Changing a minibinder against a DUF892 family protein

The target was a DUF892 family protein with this sequence: MAENHLATYLNDHLSGSEVALGLLEHINRMHAGESVARFATELRDEITADRHELESLMARLEIAESRPRKAAAWMSEKLTELKLRMDDRSGGPLQQLEIWDALSIGIEGKRLLWRALAEAATLRSELMGPDYHLLEGRAEDQRRNVEKVRLEAAKEALGPIPSTG

The starting minibinder had this sequence: SLFFFIAAMFIISFLPNPEVARRAKERLERAHRRYERRLDRAESDGDREAAQERFVDEAMEIVDEALRDD

Modelled complex:
Amino acid sequence: MAENHLATYLNDHLSGSEVALGLLEHINRMHAGESVARFATELRDEITADRHELESLMARLEIAESRPRKAAAWMSEKLTELKLRMDDRSGGPLQQLEIWDALSIGIEGKRLLWRALAEAATLRSELMGPDYHLLEGRAEDQRRNVEKVRLEAAKEALGPIPSTG
Amino acid sequence: SLFFFIAAMFIISFLPNPEVARRAKERLERAHRRYERRLDRAESDGDREAAQERFVDEAMEIVDEALRDD
Repeated sequence: MAENHLATYLNDHLSGSEVALGLLEHINRMHAGESVARFATELRDEITADRHELESLMARLEIAESRPRKAAAWMSEKLTELKLRMDDRSGGPLQQLEIWDALSIGIEGKRLLWRALAEAATLRSELMGPDYHLLEGRAEDQRRNVEKVRLEAAKEALGPIPSTG
Repeated sequence: SLFFFIAAMFIISFLPNPEVARRAKERLERAHRRYERRLDRAESDGDREAAQERFVDEAMEIVDEALRDD
């Protein structure tokens, strides 16, 4: 029972990384050549590195990965389709703000994952090994950096000349 | 999986027609409950993987239909 809970918890967060990659892929496609796309690329690389840490732990614990491998591409495609249906001037900035909202929430979830595993490791020595304090710090840095771009998106979406509502 | 369910809900939230969005949300919730039941009954890693793949396929179809209806 507890082993099934651990596998479920780890795989839920692994799936969250796929969602995050889909959101970042969309940003990269819509803003190619802009500084925000370079940031999205850097963040993708960091999220991929954190995923590898989780996958290494899961492999050592003999927990099978179960993530929707096509989710990132699908997410990117659907968000692109939605943007093409909108007037670029009325729909694009709000979508971007909400994507950064979702990424900020997802990265905080990753920080909480590392804290939960650190706490569980005090009772289950097989969870020891990863530097959970370092990984939590990386997630906090990622969230702070996302906050900067999120607030820039907020100025674009909610500043002068927005649609009311 | 929980996060894919949340991702699909996120995409639905961008639909401008609230009735289309509401129907899609209800269908997605039902599909997720079916996934959870299949997961509860699963006896192998293969069963769990199959349940997830079925849910992902159902969720994608729901979202695709909602985009056509909007």

All structures and binding outcomes described here were predicted by a computer model, and none was measured in an experiment.

The first mutant changed binder phenylalanine 10 to asparagine and was predicted to destabilize the complex severely. In the parent, the best design so far, this ring on helix 1 lay against the target's Leu23, Glu98, Ile99 and Ala102. The mutant could not be placed on the target with confidence. A small polar amide was probably a poor substitute for a ring in such largely nonpolar surroundings.

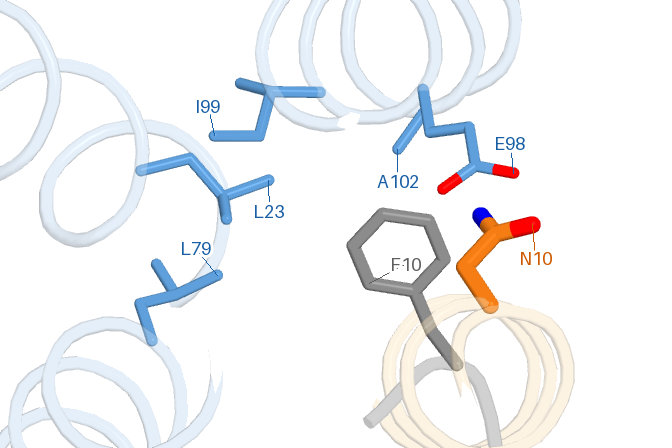
Phenylalanine 10 (gray) to asparagine (orange), with target Leu23, Leu79, Glu98, Ile99 and Ala102 in blue. Only one of the repeated predictions is pictured each time, with dashes for its possible hydrogen bonds; only those that persist from model to model count as bonds in the text.

Changing phenylalanine 3 to leucine and phenylalanine 14 to isoleucine made the modelled interaction much weaker. From opposite ends of helix 1, Phe3 had covered target Asp12, His13 and Gly16, and Phe14 had met target Leu79, Leu82, Gln95 and Glu98. No reliable binding arrangement emerged. The smaller side chains may have left these surfaces poorly covered.

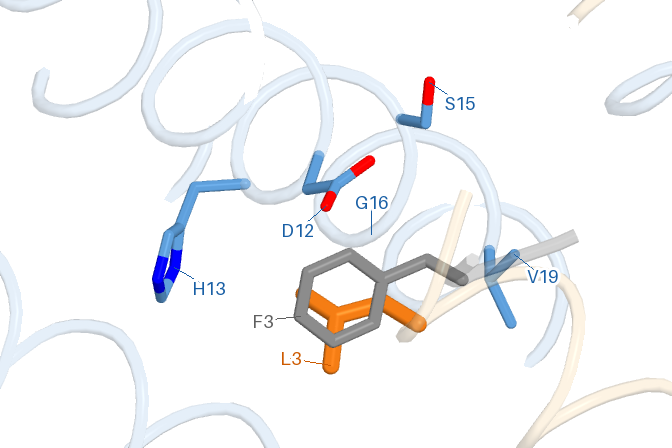
Phenylalanine 3 to leucine, beside target Asp12, His13 and Gly16.

On helix 3, valine 63 to leucine with leucine 67 to glutamine was expected to hurt. Position 63 touched target Trp74 either way. Gln67 kept a backbone hydrogen bond to target Arg85, but traded leucine's packing against Lys78, Leu82 and Arg85 for hydrogen bonds to Lys78 and Glu81. Those bonds may not have repaid the lost nonpolar contact, though Leu63 could also have contributed.

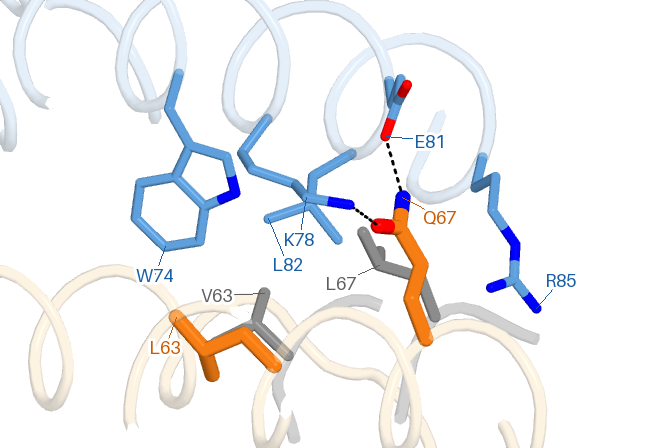
Valine 63 to leucine and leucine 67 to glutamine, with target Trp74, Lys78, Glu81, Leu82 and Arg85.

Leucine 2 to lysine, paired with phenylalanine 4 to aspartate, was predicted to be damaging. Near the start of helix 1, Lys2 formed a salt bridge with target Asp12, which leucine had only grazed. Asp4, however, found no lasting partner, whereas the ring had rested on target Ala71 and Trp74. The lost packing plausibly outweighed the new charge pair.

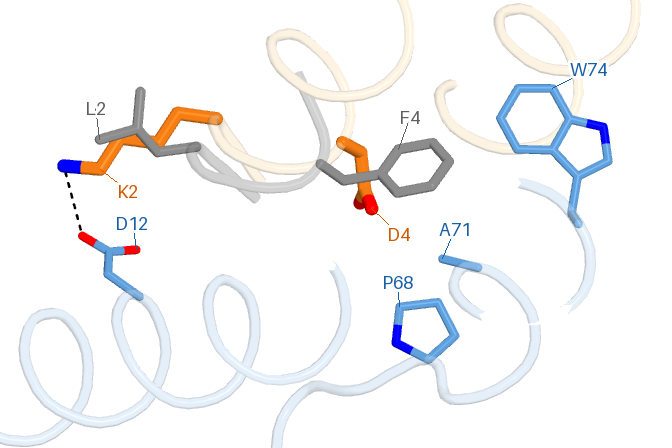
Leucine 2 to lysine and phenylalanine 4 to aspartate, near target Asp12, Ala71 and Trp74.

With phenylalanine 3 to methionine and phenylalanine 14 to isoleucine, the modelled interaction got weaker. The rings that had met the target around His13 and Leu82 were gone, and the placement was too uncertain to read new contacts. The penalty was smaller than when leucine accompanied Ile14, suggesting that flexible methionine suited position 3 better than leucine did.

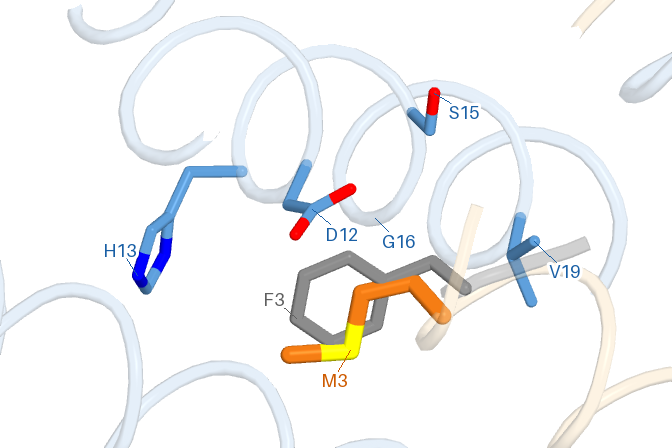
Phenylalanine 3 to methionine, beside target Asp12, His13 and Gly16.

A mutant combining isoleucine 11 to tyrosine and methionine 60 to tryptophan was far inferior by the score. Ile11 on helix 1 had nestled among target Trp74, Met75 and Lys78, while Met60 on helix 3 lay against target Lys70 and Trp74. Bulky rings might have crowded Trp74, but there was no trustworthy model of the complex to confirm it.

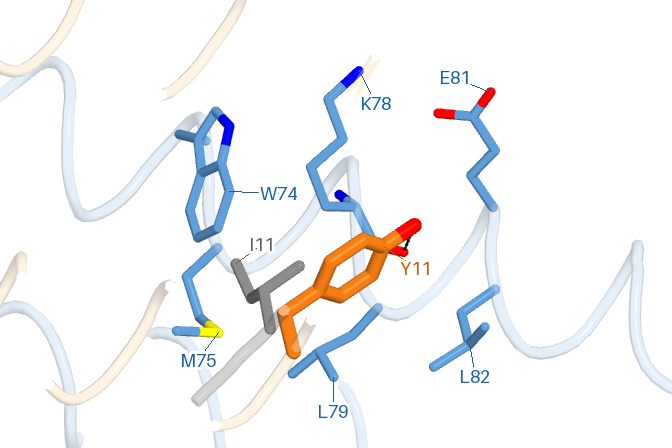
Isoleucine 11 to tyrosine, facing target Trp74, Met75 and Lys78.

Phenylalanine 3 to tyrosine together with leucine 67 to isoleucine was predicted to stabilize the complex. Tyr3 kept the ring's contacts with target Asp12, His13 and Gly16 and added Ser15. Ile67 still touched target Lys78 and Leu82 and retained the backbone hydrogen bond to Arg85, while its other packing moved from Arg85 to Glu81. Binder Phe14 also reached target Met86. Either change may have refined the fit, and both were carried into the new parent.

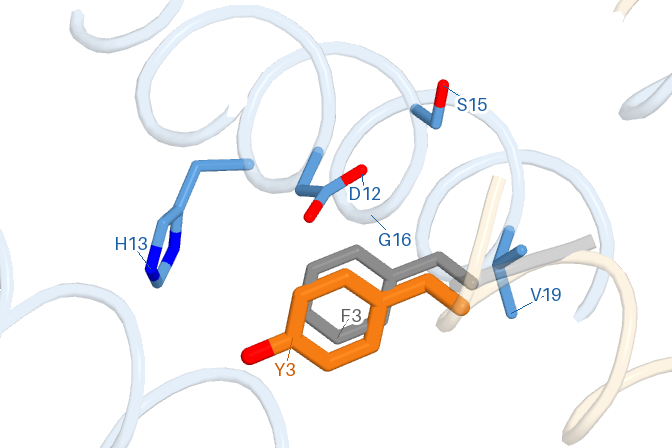
Phenylalanine 3 to tyrosine, with target Asp12, His13, Ser15 and Gly16.

Leucine 15 to arginine plus arginine 68 to tyrosine weakened the modelled interaction. In the loop after helix 1, position 15 exchanged a faint contact with target Leu82 for one with Met86. On helix 3, Tyr68 hydrogen-bonded to target Glu81 and leaned on Arg85, which arginine had only brushed. Packing against target Asn4, Ser66 and Lys70 was lost elsewhere, perhaps outweighing that local gain.

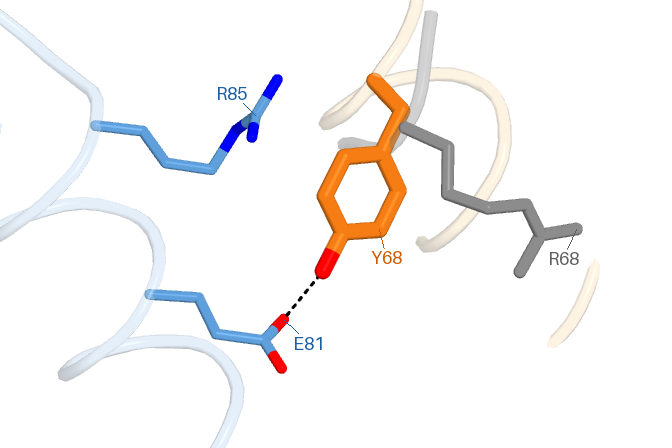
Arginine 68 to tyrosine, next to target Glu81 and Arg85.

Two changes on helix 3, arginine 48 to tyrosine and methionine 60 to serine, were expected to hurt badly. Tyr48 preserved the packing and hydrogen bond with target Asn4. Ser60 hardly reached target Trp74 and no longer met Lys70, and binder Asp64 lost its hydrogen bond to Trp74. The contacts pointed toward the shortened side chain at 60, although it was not tested alone.

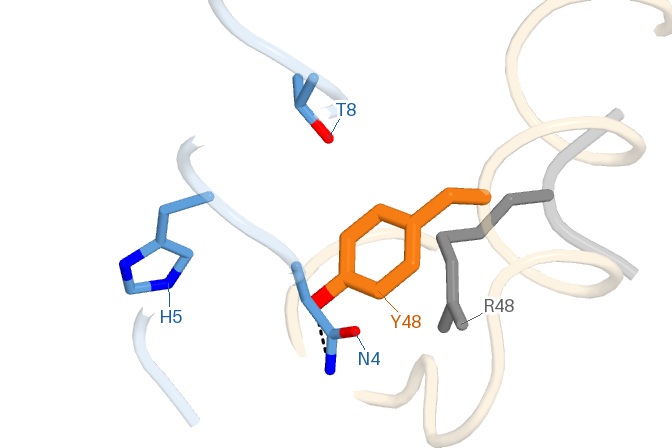
Arginine 48 to tyrosine, near target Asn4, His5 and Thr8.

Changing phenylalanine 10 to tyrosine was predicted to be highly damaging. Tyr10 stayed against target Glu98 and hydrogen-bonded to the backbone of Ile99, but gave up packing with Leu23 and Ile99. Since the only addition was a hydroxyl, this site appeared to have little room for a polar group, even one that found a partner.

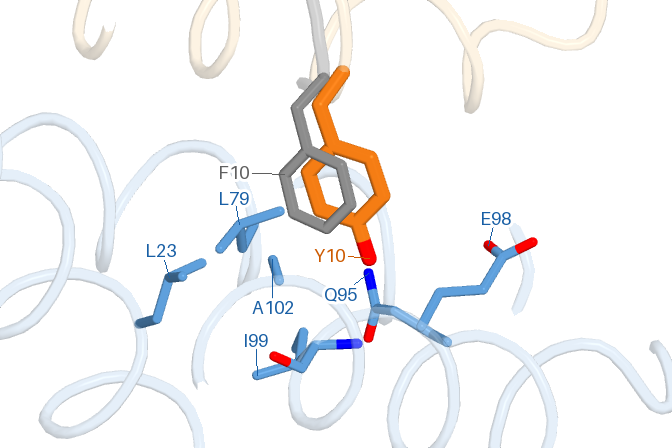
Phenylalanine 10 to tyrosine, among target Leu23, Glu98, Ile99 and Ala102.

Leucine 2 to glutamine with glutamine 52 to asparagine was predicted to be tolerated, leaving the score about level. Position 2 still only skimmed target Asp12. On helix 3, the shorter Asn52 lost packing with target Ser66 but kept the hydrogen bond to its backbone, which may have been enough. The parent was retained.

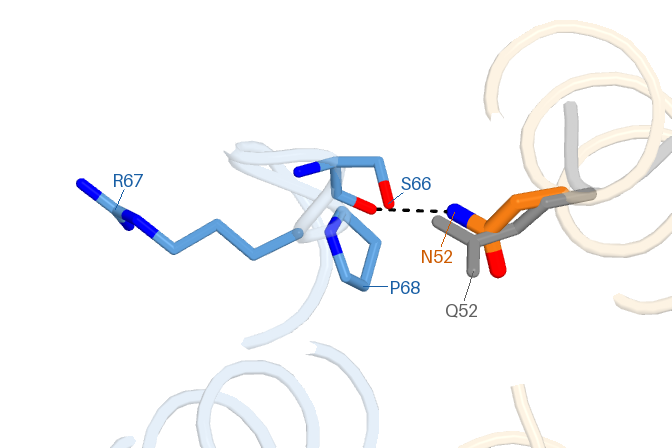
Glutamine 52 to asparagine, beside target Ser66, Arg67 and Pro68.

When phenylalanine 14 to leucine was combined with methionine 60 to tryptophan, the modelled interaction became far weaker. Leu14 touched target Leu82 and Glu98 but missed Leu79, Met86 and Gln95, which the ring had spanned. Trp60 stayed on target Trp74 and met Lys78 instead of Lys70. Binder Asp64 also came near the like charge of target Glu81, so repulsion may have added to the lost coverage.

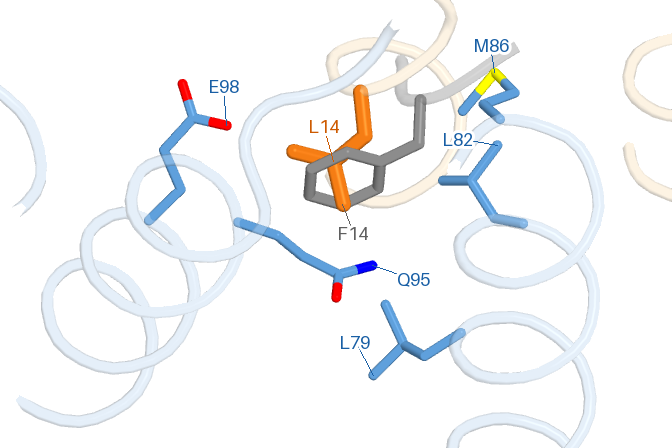
Phenylalanine 14 to leucine, with target Leu79, Leu82, Met86, Gln95 and Glu98.

On helix 2, leucine 39 to asparagine was predicted to be advantageous. Leucine had made no lasting contact with the target, whereas Asn39 formed a hydrogen bond to target Thr8 and a backbone hydrogen bond with Asn4. An amide can both donate and accept hydrogen bonds, which probably suited this polar patch. The mutant became the parent.

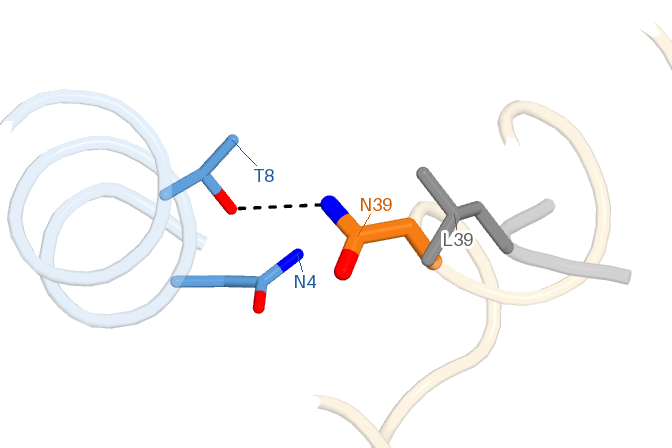
Leucine 39 to asparagine, facing target Asn4 and Thr8.

Valine 63 to glutamate was inferior to that parent by the score. Glu63 still lay against target Trp74, but neighboring binder Asp64 lost its hydrogen bond to that residue, and binder Phe14 lost contact with target Glu98. A second negative charge beside Asp64 may have unsettled the arrangement around the tryptophan.

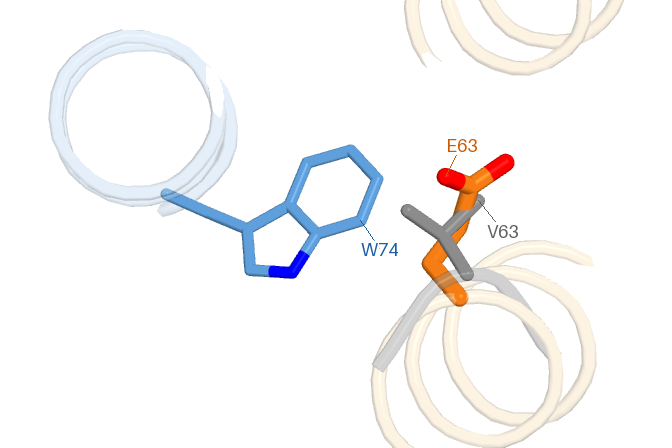
Valine 63 to glutamate, next to target Trp74.

Phenylalanine 4 to glutamine and phenylalanine 10 to leucine were together predicted to destabilize the complex. Gln4 met target Ser15 in place of Ala71 and Trp74. Leu10 merely grazed target Leu23 and Ala102, where the ring had pressed on both as well as Glu98 and Ile99. Each change gave up nonpolar contact, so either could have been responsible.

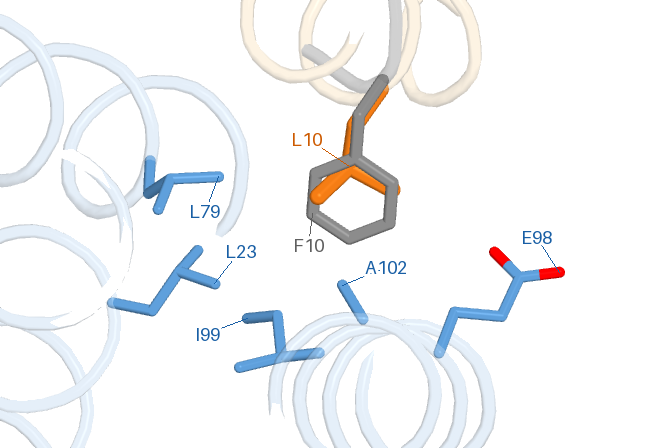
Phenylalanine 10 to leucine, among target Leu23, Glu98, Ile99 and Ala102.

In the loop after helix 1, leucine 15 to phenylalanine with proline 16 to glycine was expected to help. Phe15 settled against target Leu82, which leucine had scarcely reached. Gly16 lightly touched target Arg89, whereas proline had lacked a steady partner. Glycine's flexibility may have let the larger ring find its place, but the two effects were not separated. Both changes joined the parent.

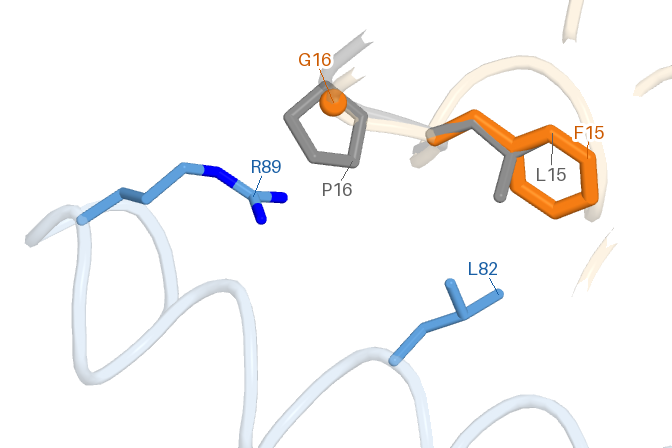
Leucine 15 to phenylalanine and proline 16 to glycine, near target Leu82 and Arg89.

Changing tyrosine 3 to phenylalanine and asparagine 39 to leucine made the modelled interaction much weaker. Phe3 covered target Asp12, His13 and Gly16 just as tyrosine had, but Leu39 lost the hydrogen bonds to target Asn4 and Thr8. Hydrogen bonds from binder Leu2 to target Asp12 and from binder Asp45 to target Ala64 also vanished. The earlier gain from Asn39 alone suggested that its removal mattered, while the share of position 3 remained unknown.

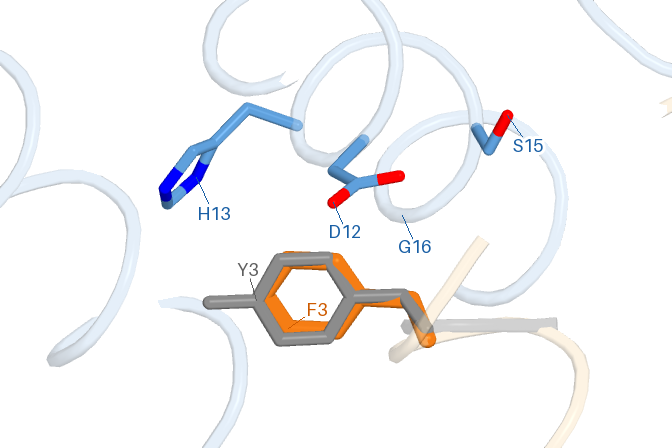
Tyrosine 3 to phenylalanine, beside target Asp12, His13, Ser15 and Gly16.

Phenylalanine 4 to tyrosine, along with aspartate 70 to methionine, was predicted to destabilize the complex greatly. Tyr4 kept target Ala71 but left Trp74 for Ser15, Val19 and Pro68. At the binder's tail, Met70 replaced a salt bridge to target Arg85 with only glancing contacts to Leu82 and Arg85. The displaced ring, the missing charge pair or both could explain the result.

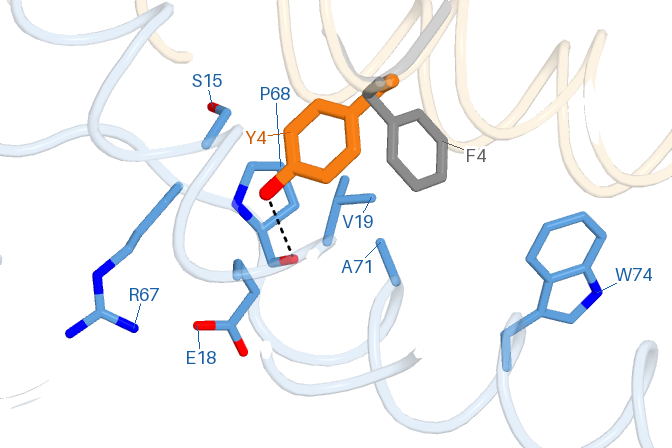
Phenylalanine 4 to tyrosine, with target Ser15, Val19, Pro68, Ala71 and Trp74.

The best design carried phenylalanine 3 to tyrosine, leucine 15 to phenylalanine, proline 16 to glycine, leucine 39 to asparagine and leucine 67 to isoleucine. It was far superior to the starting binder by the score, and its interface was predicted with confidence.

Its sequence was: SLYFFIAAMFIISFFGNPEVARRAKERLERAHRRYERRNDRAESDGDREAAQERFVDEAMEIVDEAIRDD

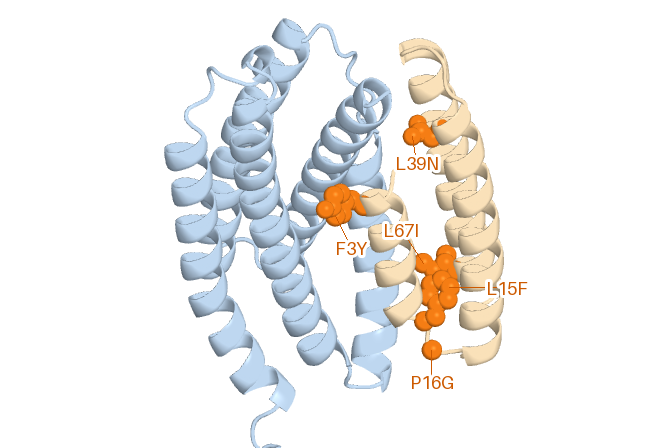
The whole final complex, with the target in pale blue, the binder in pale orange and side chains that differ from the start as orange spheres.

Against this target, the predictions favored a largely aromatic face on binder helix 1. The clearest case was Phe10, set against target Leu23, Ile99 and Ala102, where asparagine and tyrosine were each very costly alone. Evidence from paired changes also supported an aromatic ring at 3, Phe4 and Ile11 beside target Trp74, and Phe14 across target Leu79, Leu82 and Met86. Phe15 with Gly16 extended this face into the loop.

On binder helix 3, the predictions favored moderately sized nonpolar side chains, with Met60 and Val63 at target Trp74 and Ile67 at target Lys78 and Leu82. Around that core they favored polar partners, above all Asn39 for target Asn4 and Thr8. The best design also kept an amide at 52 for target Ser66, and salt bridges from Asp64 and Asp70 to target Lys78 and Arg85, respectively. The predictions disfavored a negative charge at 63, along with mutants that shrank the helix 1 rings, added a hydroxyl at 4 or 10, or put serine or tryptophan at 60. New hydrogen bonds or salt bridges did not rescue mutants that gave up nonpolar packing in the core.